# Side-chain recognition of an abasic site processing protein by a minibinder

The target was the abasic site processing protein from Hyphomicrobiales.

Target sequence: MCGRYAQTSSRAALASLLGAIAPDDFQPRFNISPTQMVPVALIENGTRRIGMQRWGLVPANAADEKSVPLLFNARGETVAQKPTFRSALQKRRCLVPADAWYEWRTIGRFKQPFMVRRTDREPFMFAGVWEAWRRPDGSTLRSFAVVTIAAKGALADIHERMPAVMQREHWDAWLDTRVDGSSLVLRCLDGEPAESFETIAIGARVNQAGNDGPEVQEPASDQEPPAEPAQPRLI

Starting binder sequence: MLTKEEKEKFLDLLMDYSLILGQPSPYDFYKKMAEDLIKSYSPEEIREFIEEMKDNPDIFFELLRRFRKRR

Co-folded model of the target and the binder:
């Protein structure tokens, strides 16, 4: 599963890159976790828009957002067949801007965090599927899941899954819901090659989602060692 | 009977969810949780939890709820 990322590019940079309207401002986020509101790009009435959505898809038929599973990932291998995701794959695709994501490698009793980012330091887009849910109070919540694939190349040495990072030539087809969610759209999920990314060992500051400053991304050599090698955290 | 590798994978997945939620617990908490659940369920049920939990956080939340209820 893929459950942490950073989105640090500005609204203006993302709007320019995507050719999108971005009416709302947002701050850099260094440590995004599920349930948080984050910017995503979609096509609405023929216009690309960047708007805020909840990471963790709420099905349209949910009685209460807290009574539903936390659906923050959708496996690319099954997304077209799963009832929860099938309609969203056909009709409600989005791009999720990111500048890095985080994975943990198991080393004995420890989870070693790694930051994954493009070697060219440019922002990139996860493949997403989204849903609109009408709350009991009549307001609407938009929410999304990140599509995942099997980790590729050297990324598989850290974790078995990765987000589907869309190649730029596939952004238009992925966003355009007039494009059938058939084999063409599913091939977009093959994603960027592993060679596009670098992995950087980082320290344990990222483990707590409340640590949302640039210091979570400092290389492990620049961070304090874990206080207790046998217990990464005490509750 | 579960293998050592299967028991370790089960513990590993429980710890992964702790990290994703951004409020990790100590290793000994999840070690105890894994041990108690292995005693409470058949090996086949634990193998199913391992496979399903990879992409289904409901399994983790339900197992956590059951573990806390017993304490």
């Amino acid at each position: 599963m893929c459950g942490r990322y950073a989105q640090t590019s500005s609204r203006a940079a993302l709007a320019s890159l995507l050719g999108a309207i971005a009416p709302d401002d947002f701050q850099p986020r260094f440590n995004i976790s599920p349930t948080q509101m984050v910017p995503v790009a979609l096509i609405e009435n023929g216009t690309r828009r960047i708007g805020m959505q909840r990471w963790g898809l709420v099905p349209a038929n949910a009685a209460d957002e807290k009574s539903v599973p936390l659906l923050f990932n959708a496996r690319g291998e099954t997304v077209a067949q799963k009832p929860t995701f099938r309609s969203a794959l056909q009709k409600r695709r989005c791009l999720v801007p990111a500048d890095a994501w985080y994975e943990w490698r198991t080393i004995g009793r420890f989870k070693q965090p790694f930051m994954v980012r493009r070697t060219d330091r440019e922002p990139f887009m996860f493949a997403g599927v989204w849903e609109a849910w009408r709350r009991p109070d009549g307001s609407t919540l938009r929410s999304f899941a990140v599509v995942t694939i099997a980790a590729k190349g050297a990324l598989a040495d850290i974790h078995e899954r990765m987000p589907a990072v869309m190649q730029r030539e596939h952004w238009d087809a992925w966003l355009d819901t007039r494009v059938d969610g058939s084999s063409l759209v599913l091939r977009c999920l093959d994603g960027e090659p592993a060679e596009s990314f670098e992995t950087i060992a980082i320290g344990a500051r990222v483990n707590q989602a409340g640590n949302d400053g640039p210091e979570v991304q400092e290389p492990a050599s620049d961070q304090e060692p874990p206080a207790e090698p046998a217990q990464p955290r005490l509750i | 009977m579960l293998t050592k590798e299967e028991k370790e994978k089960f513990l590993d997945l429980l710890m992964d969810y702790s990290l994703i939620l951004g409020q990790p617990s100590p290793y000994d908490f999840y070690k105890k949780m894994a041990e108690d659940l292995i005693k409470s369920y058949s090996p086949e049920e634990i193998r199913e939890f391992i496979e399903e939990m990879k992409d289904n956080p409901d399994i983790f939340f339900e197992l956590l709820r059951r573990f806390r209820k017993r304490r």

All structures and binding effects described here were inferred by computation, not observed experimentally.

1. The first round changed binder glycine 22 to serine and proline 26 to isoleucine. Predicted target engagement was comparable to that of the parent sequence, the best design so far, which was retained. Both positions lay in a loop. Ser22 hydrogen-bonded to the target's Ala209 backbone, as glycine had, and also to its Arg4, while position 26 remained unengaged. The pose shifted, and packing lost elsewhere may have offset the new bond.

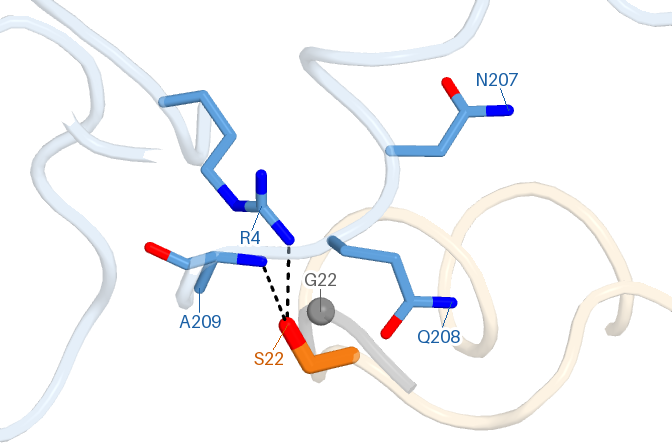
Glycine 22 to serine beside target Arg4 and Ala209, with the old side chain gray, the new one orange and target residues blue. Throughout, dashed lines are the polar contacts of just the one model drawn; the text counts only contacts that most of the models share.

2. For aspartate 12 to tyrosine, isoleucine 20 to serine and phenylalanine 61 to isoleucine, the prediction was weaker binding. No reliable pose emerged. In the parent's first helix, Asp12 had bonded to target Thr106 and Lys111, and Ile20 had nestled against target Met1, Gly3, Pro34 and Phe72. Losing either the charge or the nonpolar bulk could have mattered, as could altering binder Phe61, which had touched target Leu70.

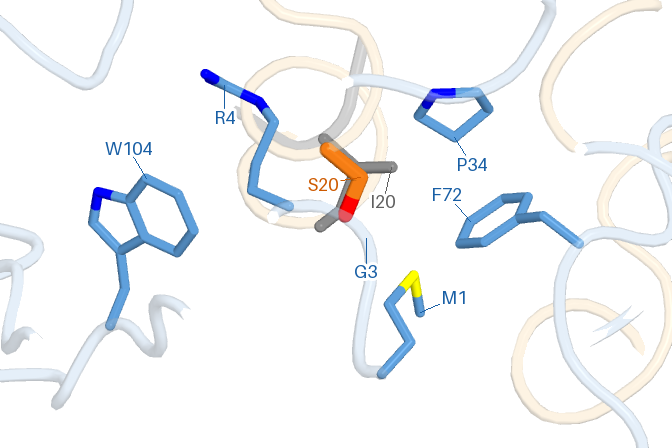
Isoleucine 20 to serine, with target Met1, Gly3, Pro34 and Phe72.

3. The proline 57 to alanine variant was set against the parent sequence, and its predicted binding was superior. It became the new parent. This loop residue kept its contact with target Leu70 but lost Phe72, and the binder's Gly22 lost its backbone hydrogen bond. The contacts did not explain the gain, though removing proline's ring may have relaxed the loop.

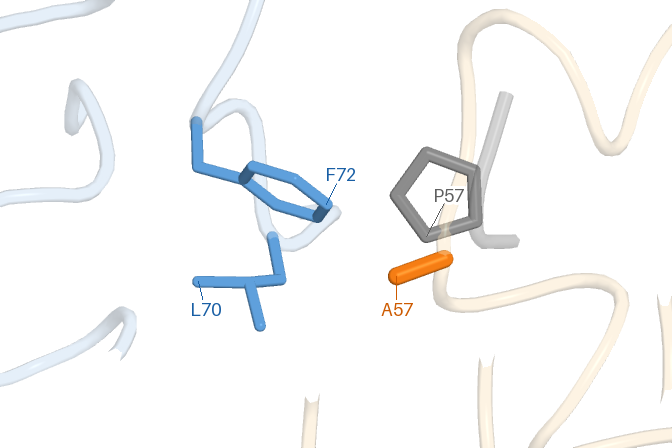
Proline 57 to alanine, with target Leu70 and Phe72.

4. The binder bearing leucine 19 to histidine, tyrosine 27 to tryptophan and aspartate 55 to leucine was predicted to engage the target far less tightly than its parent. His19 and Trp27 kept their predecessors' contacts. Leu55, in the third helix, still touched target Arg75 but could not form aspartate's salt bridges to Arg75 and Lys82. Binder Asp28 also lost its bridge to target Arg109, making lost charge pairing a plausible cause.

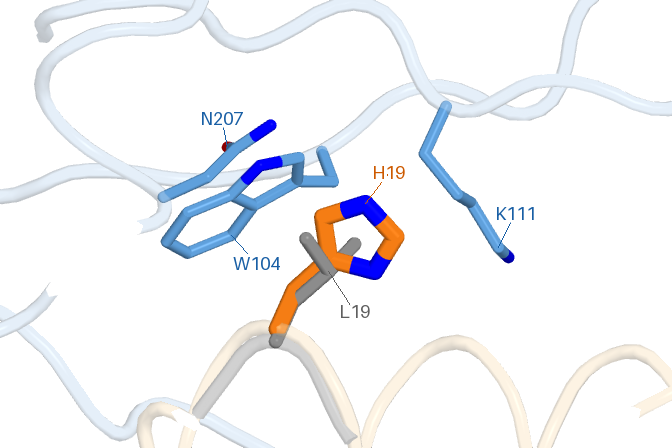
Leucine 19 to histidine, with target Trp104, Lys111 and Asn207.

5. Methionine 15 to phenylalanine, leucine 19 to methionine, glycine 22 to alanine and proline 24 to glutamate together reduced predicted engagement. Phe15 still lay against target Lys111, Ala22 remained peripheral, and Glu24 added a hydrogen bond to target Gln208. Met19 retained target Trp104 and Lys111 but lost Asn207, hinting that branched leucine fitted this site better.

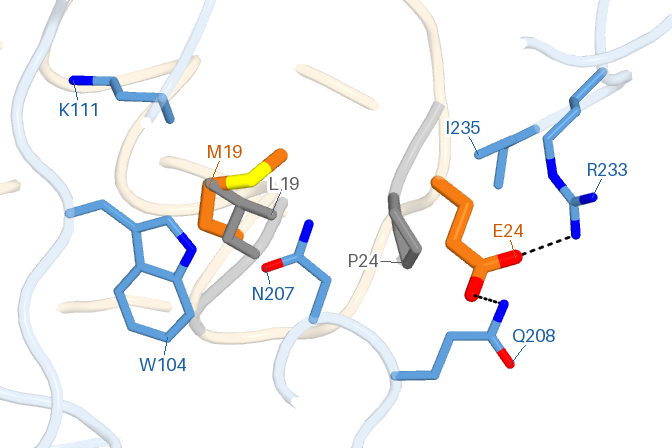
Leucine 19 to methionine and proline 24 to glutamate, with target Trp104, Lys111, Asn207 and Gln208.

6. With isoleucine 20 to tryptophan, aspartate 55 to tyrosine and asparagine 56 to aspartate, predicted binding went down. Trp20 reached target Trp104 but gave up Pro34 and the backbone hydrogen bond to Arg4, suggesting that it was too bulky. Tyr55 forfeited the salt bridges to target Arg75 and Lys82, and Asp56 found no stable partner.

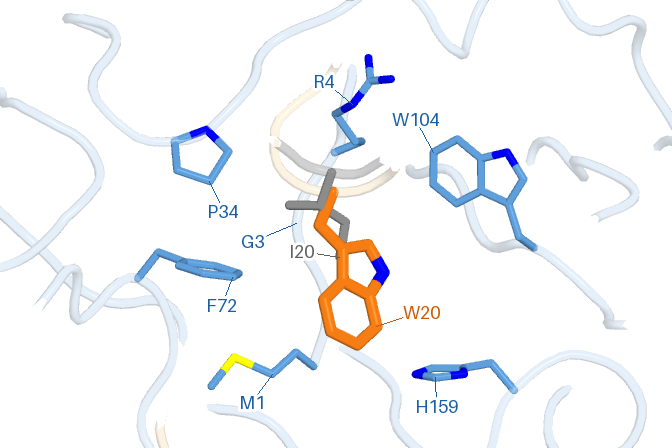
Isoleucine 20 to tryptophan, with target Met1, Arg4, Pro34, Phe72 and Trp104.

7. A variant combining methionine 15 to tyrosine, tyrosine 17 to aspartate, leucine 19 to asparagine and isoleucine 20 to methionine was far inferior in predicted binding. It could not be placed reliably on the target. All these first-helix positions had provided packing, including binder Tyr17 against target Met1 and Phe72. Making positions 17 and 19 smaller and more polar probably undermined that surface.

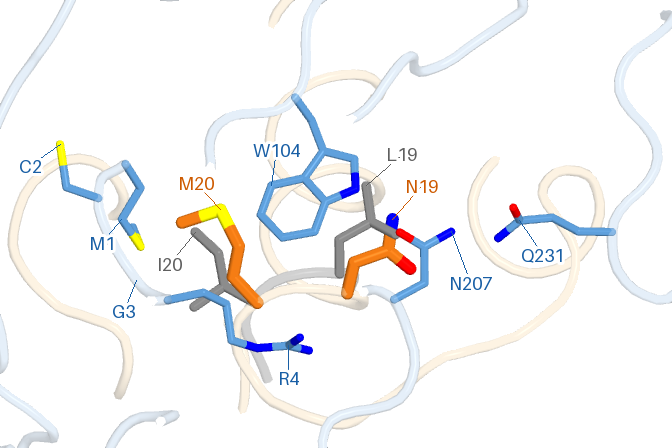
Isoleucine 20 to methionine and leucine 19 to asparagine, with target Met1, Arg4, Trp104 and Asn207.

8. The binder carrying aspartate 12 to asparagine, aspartate 28 to glutamate and phenylalanine 49 to methionine was expected to bind less tightly than its parent. Glu28 preserved the salt bridge to target Arg109, and position 49 stayed outside the interface. Neutral Asn12 only grazed target Thr106 and Lys111, suggesting that aspartate's charge mattered. Binder Lys9 also lost its bridge to target Glu160, and binder Lys31 approached the like-charged Arg109.

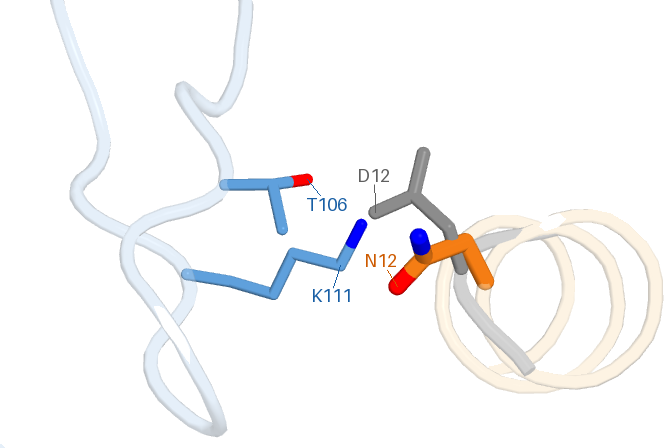
Aspartate 12 to asparagine, with target Thr106 and Lys111.

9. Leucine 19 to alanine, glycine 22 to alanine and glutamate 35 to asparagine greatly reduced predicted engagement. The pose became uncertain. Binder Gly22 had made little contact and Glu35 none that lasted, so the likeliest cause was shortening Leu19, whose side chain had rested against target Trp104, Lys111 and Asn207.

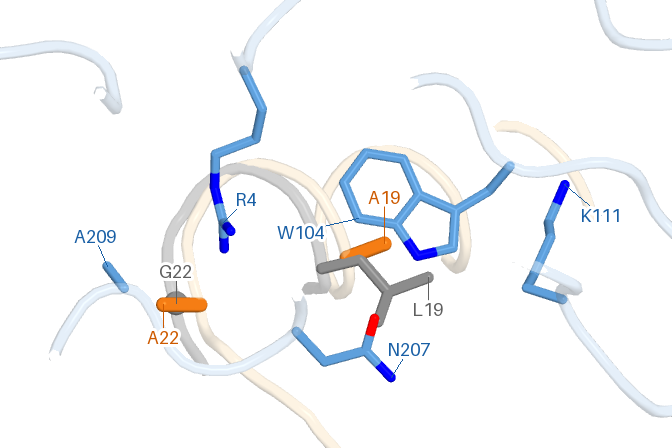
Leucine 19 and glycine 22 each to alanine, with target Arg4, Trp104, Lys111, Asn207 and Ala209.

10. For methionine 15 to glutamine, isoleucine 20 to glutamate, leucine 21 to tyrosine and proline 24 to leucine, predicted binding fell sharply. No dependable pose was obtained. Glu20 would have brought a charge into the largely nonpolar site formed by target Met1, Pro34 and Phe72, a probable penalty that could not be separated from the other mutations.

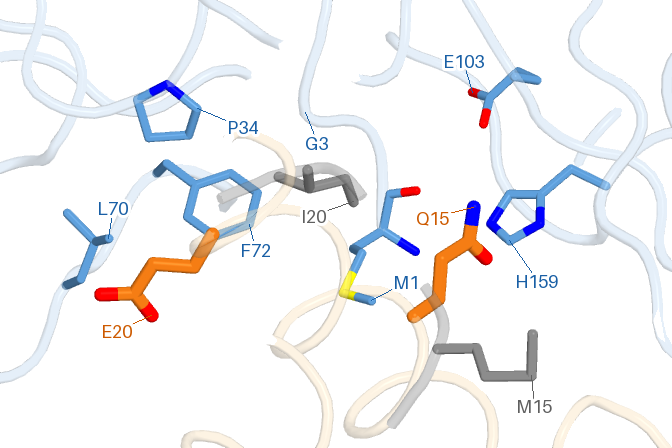
Isoleucine 20 to glutamate and methionine 15 to glutamine, overlaid on the parent's pose near target Met1, Pro34 and Phe72.

11. The variant with tyrosine 17 to histidine, lysine 54 to leucine and aspartate 58 to glutamate surpassed its parent in predicted binding and replaced it. His17 kept the packing against target Met1 and Phe72. Leu54 made only light contacts but removed a positive charge near target Arg75. Glu58 traded target Pro69 and Leu70 for Val68 and a hydrogen bond to Ser67. Binder Asp55 and Asn56 gained hydrogen bonds to the target backbone, so the benefit may have been shared.

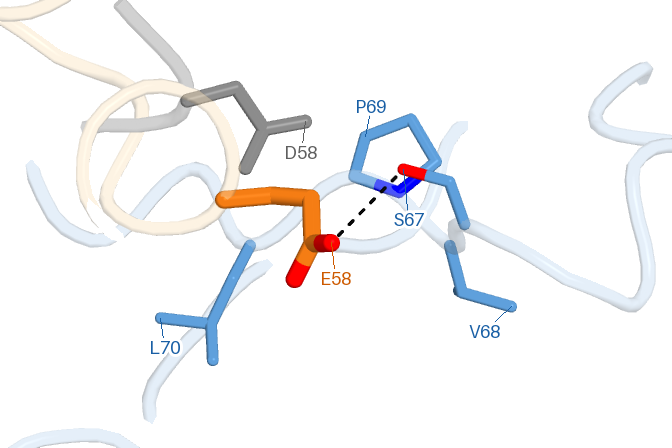
Aspartate 58 to glutamate, with target Ser67, Val68, Pro69 and Leu70.

12. The binder bearing lysine 39 to glutamate and glutamate 51 to aspartate was predicted to bind more tightly, and both mutations were carried forward. Position 39 stayed clear of the target. In the third helix, Glu51 had only brushed target Lys82, whereas Asp51 formed a salt bridge and a backbone hydrogen bond with Arg75. Binder Leu54 and Asp55 also engaged that arginine, suggesting that the shorter acid seated the helix better.

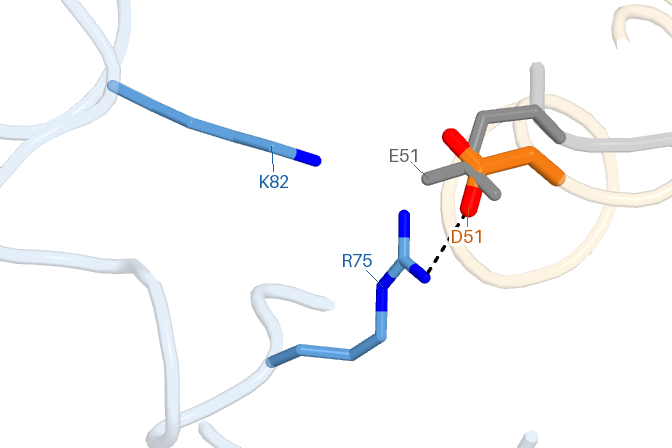
Glutamate 51 to aspartate, with target Arg75 and Lys82.

13. Asparagine 56 to glycine, made alone, reduced predicted engagement. The loop asparagine had hydrogen-bonded to the target's Leu70 backbone and touched Leu71, whereas glycine made a backbone bond to Phe72. Binder Asp51 and Asp55 each lost a backbone bond, and these losses apparently outweighed the contacts gained nearby.

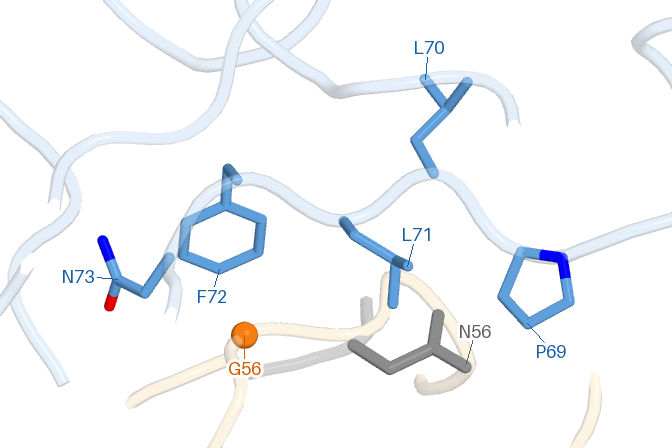
Asparagine 56 to glycine, with target Leu70, Leu71 and Phe72.

14. For arginine 65 to lysine, predicted binding was essentially unchanged, and the parent sequence was kept. This fourth-helix position had no lasting target contact with either side chain, and the exchange conserved its charge.

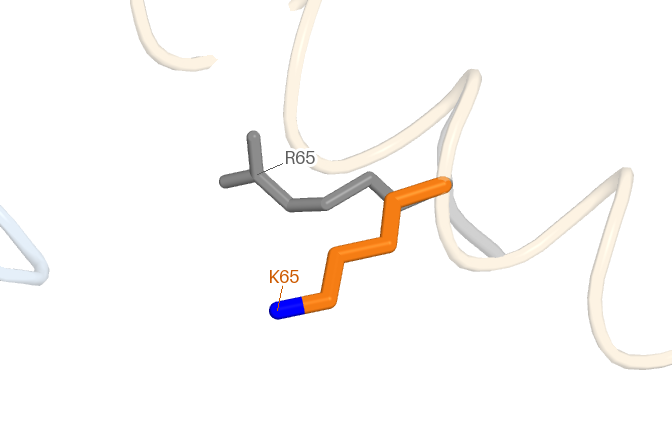
Arginine 65 to lysine, with no target residue close enough to be drawn.

15. The variant combining lysine 7 to glutamate, proline 26 to aspartate, asparagine 56 to glycine and arginine 68 to glutamine was superior in predicted binding and became the parent. Gly56 again bonded to the target's Phe72 backbone. Glu7 and Asp26 made no stable contact, and Gln68 very little. Elsewhere, binder Asp16 gained target His159, Pro24 gained target Ala230, and Asp51 bridged to target Lys82. Since Gly56 alone had been unfavorable, the gain presumably depended on its companions, which made the binder more negative.

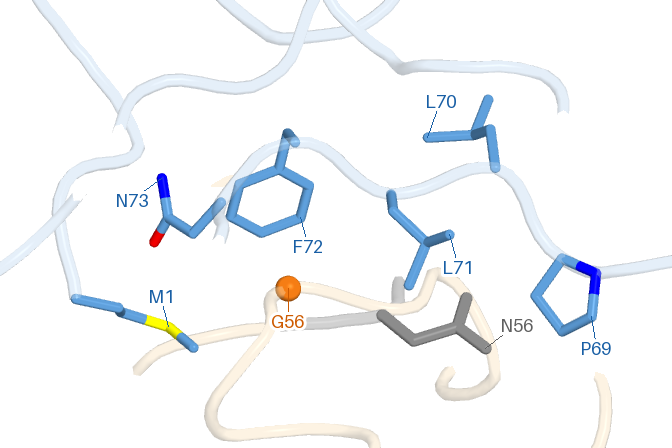
Asparagine 56 to glycine, with target Pro69, Leu70, Leu71, Phe72 and Asn73.

16. The binder with leucine 21 to phenylalanine, leucine 54 to tryptophan and leucine 64 to glutamate was predicted to bind about as tightly as its parent, which was retained. Phe21 gained packing against target Pro34, Leu70 and Phe72, and Trp54 reached beyond target Arg75 to Glu160 and Arg161. Glu64, however, surrendered leucine's nonpolar contacts with target Pro232 and Leu234. The gains and losses may have canceled.

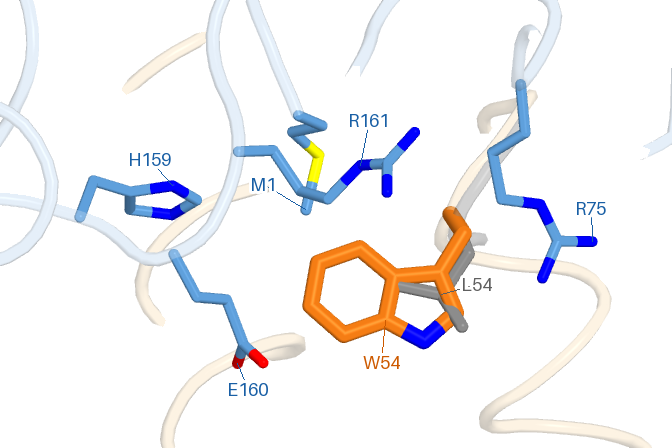
Leucine 54 to tryptophan, with target Arg75, Glu160 and Arg161.

17. Aspartate 55 to threonine reduced predicted engagement. Thr55 made backbone bonds to target Phe72 and Asn73 and touched Arg75, but lost the hydrogen bond to the Arg75 backbone and the salt bridges to Arg75 and Lys82. This single mutation supported what the leucine and tyrosine variants had suggested: the site favored a negative charge.

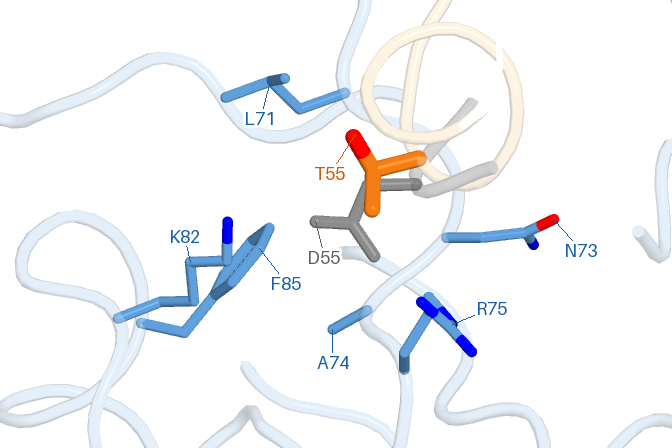
Aspartate 55 to threonine, with target Asn73, Arg75 and Lys82.

18. With aspartate 28 to asparagine and leucine 64 to proline, predicted binding dropped steeply. Neutral Asn28, in the second helix, lost the salt bridge to target Arg109. Pro64 abandoned target Pro232 and Leu234 and may have distorted the fourth helix. Either mutation could have been responsible.

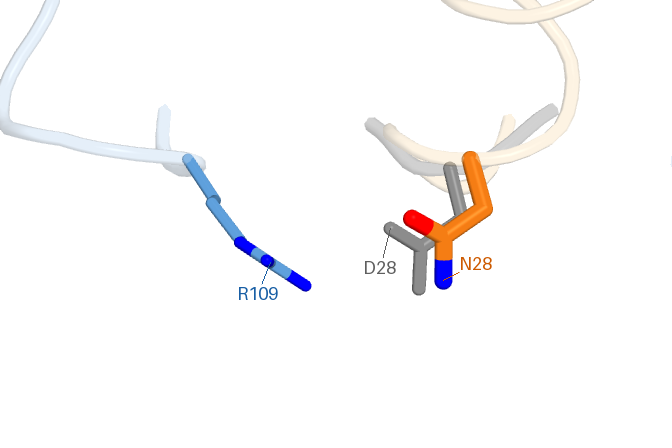
Aspartate 28 to asparagine, with target Arg109.

The best design overall came from round 15 and accumulated the mutations of rounds 3, 11, 12 and 15. Its interface was confidently modelled, and its predicted binding far exceeded that of the starting binder.

Final binder sequence: MLTKEEEEKFLDLLMDHSLILGQPSDYDFYKKMAEDLIESYSPEEIREFIDEMLDGAEIFFELLRRFQKRR

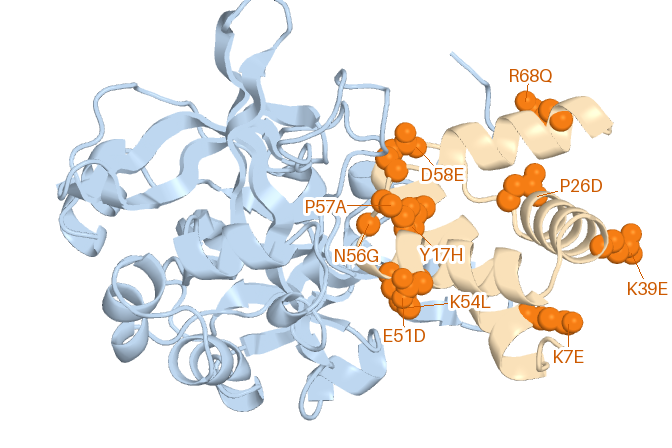
The final complex, with the target pale blue, the binder pale orange and side chains that differ from the start shown as orange spheres.

The predictions favored a nonpolar center on the binder's first helix, with Leu19 against target Trp104, Lys111 and Asn207, and Ile20 against target Met1, Gly3, Pro34 and Phe72. Every variant that replaced either fared worse, although always alongside other mutations. Binder position 17 accommodated tyrosine or histidine against target Met1 and Phe72, and binder Leu64 added packing on target Pro232 and Leu234.

Around this center, the predictions favored acids facing the target's basic residues: binder Asp12 and Asp16 at Lys111, Asp28 at Arg109, and Asp51 and Asp55 at Arg75 and Lys82. Alanine was preferred to proline at binder position 57, whereas Gly56 was favorable only in combination. The changes to avoid, by these predictions, were neutralizing binder positions 12, 28 or 55, placing small, polar or oversized side chains at 19 and 20, and introducing proline at 64.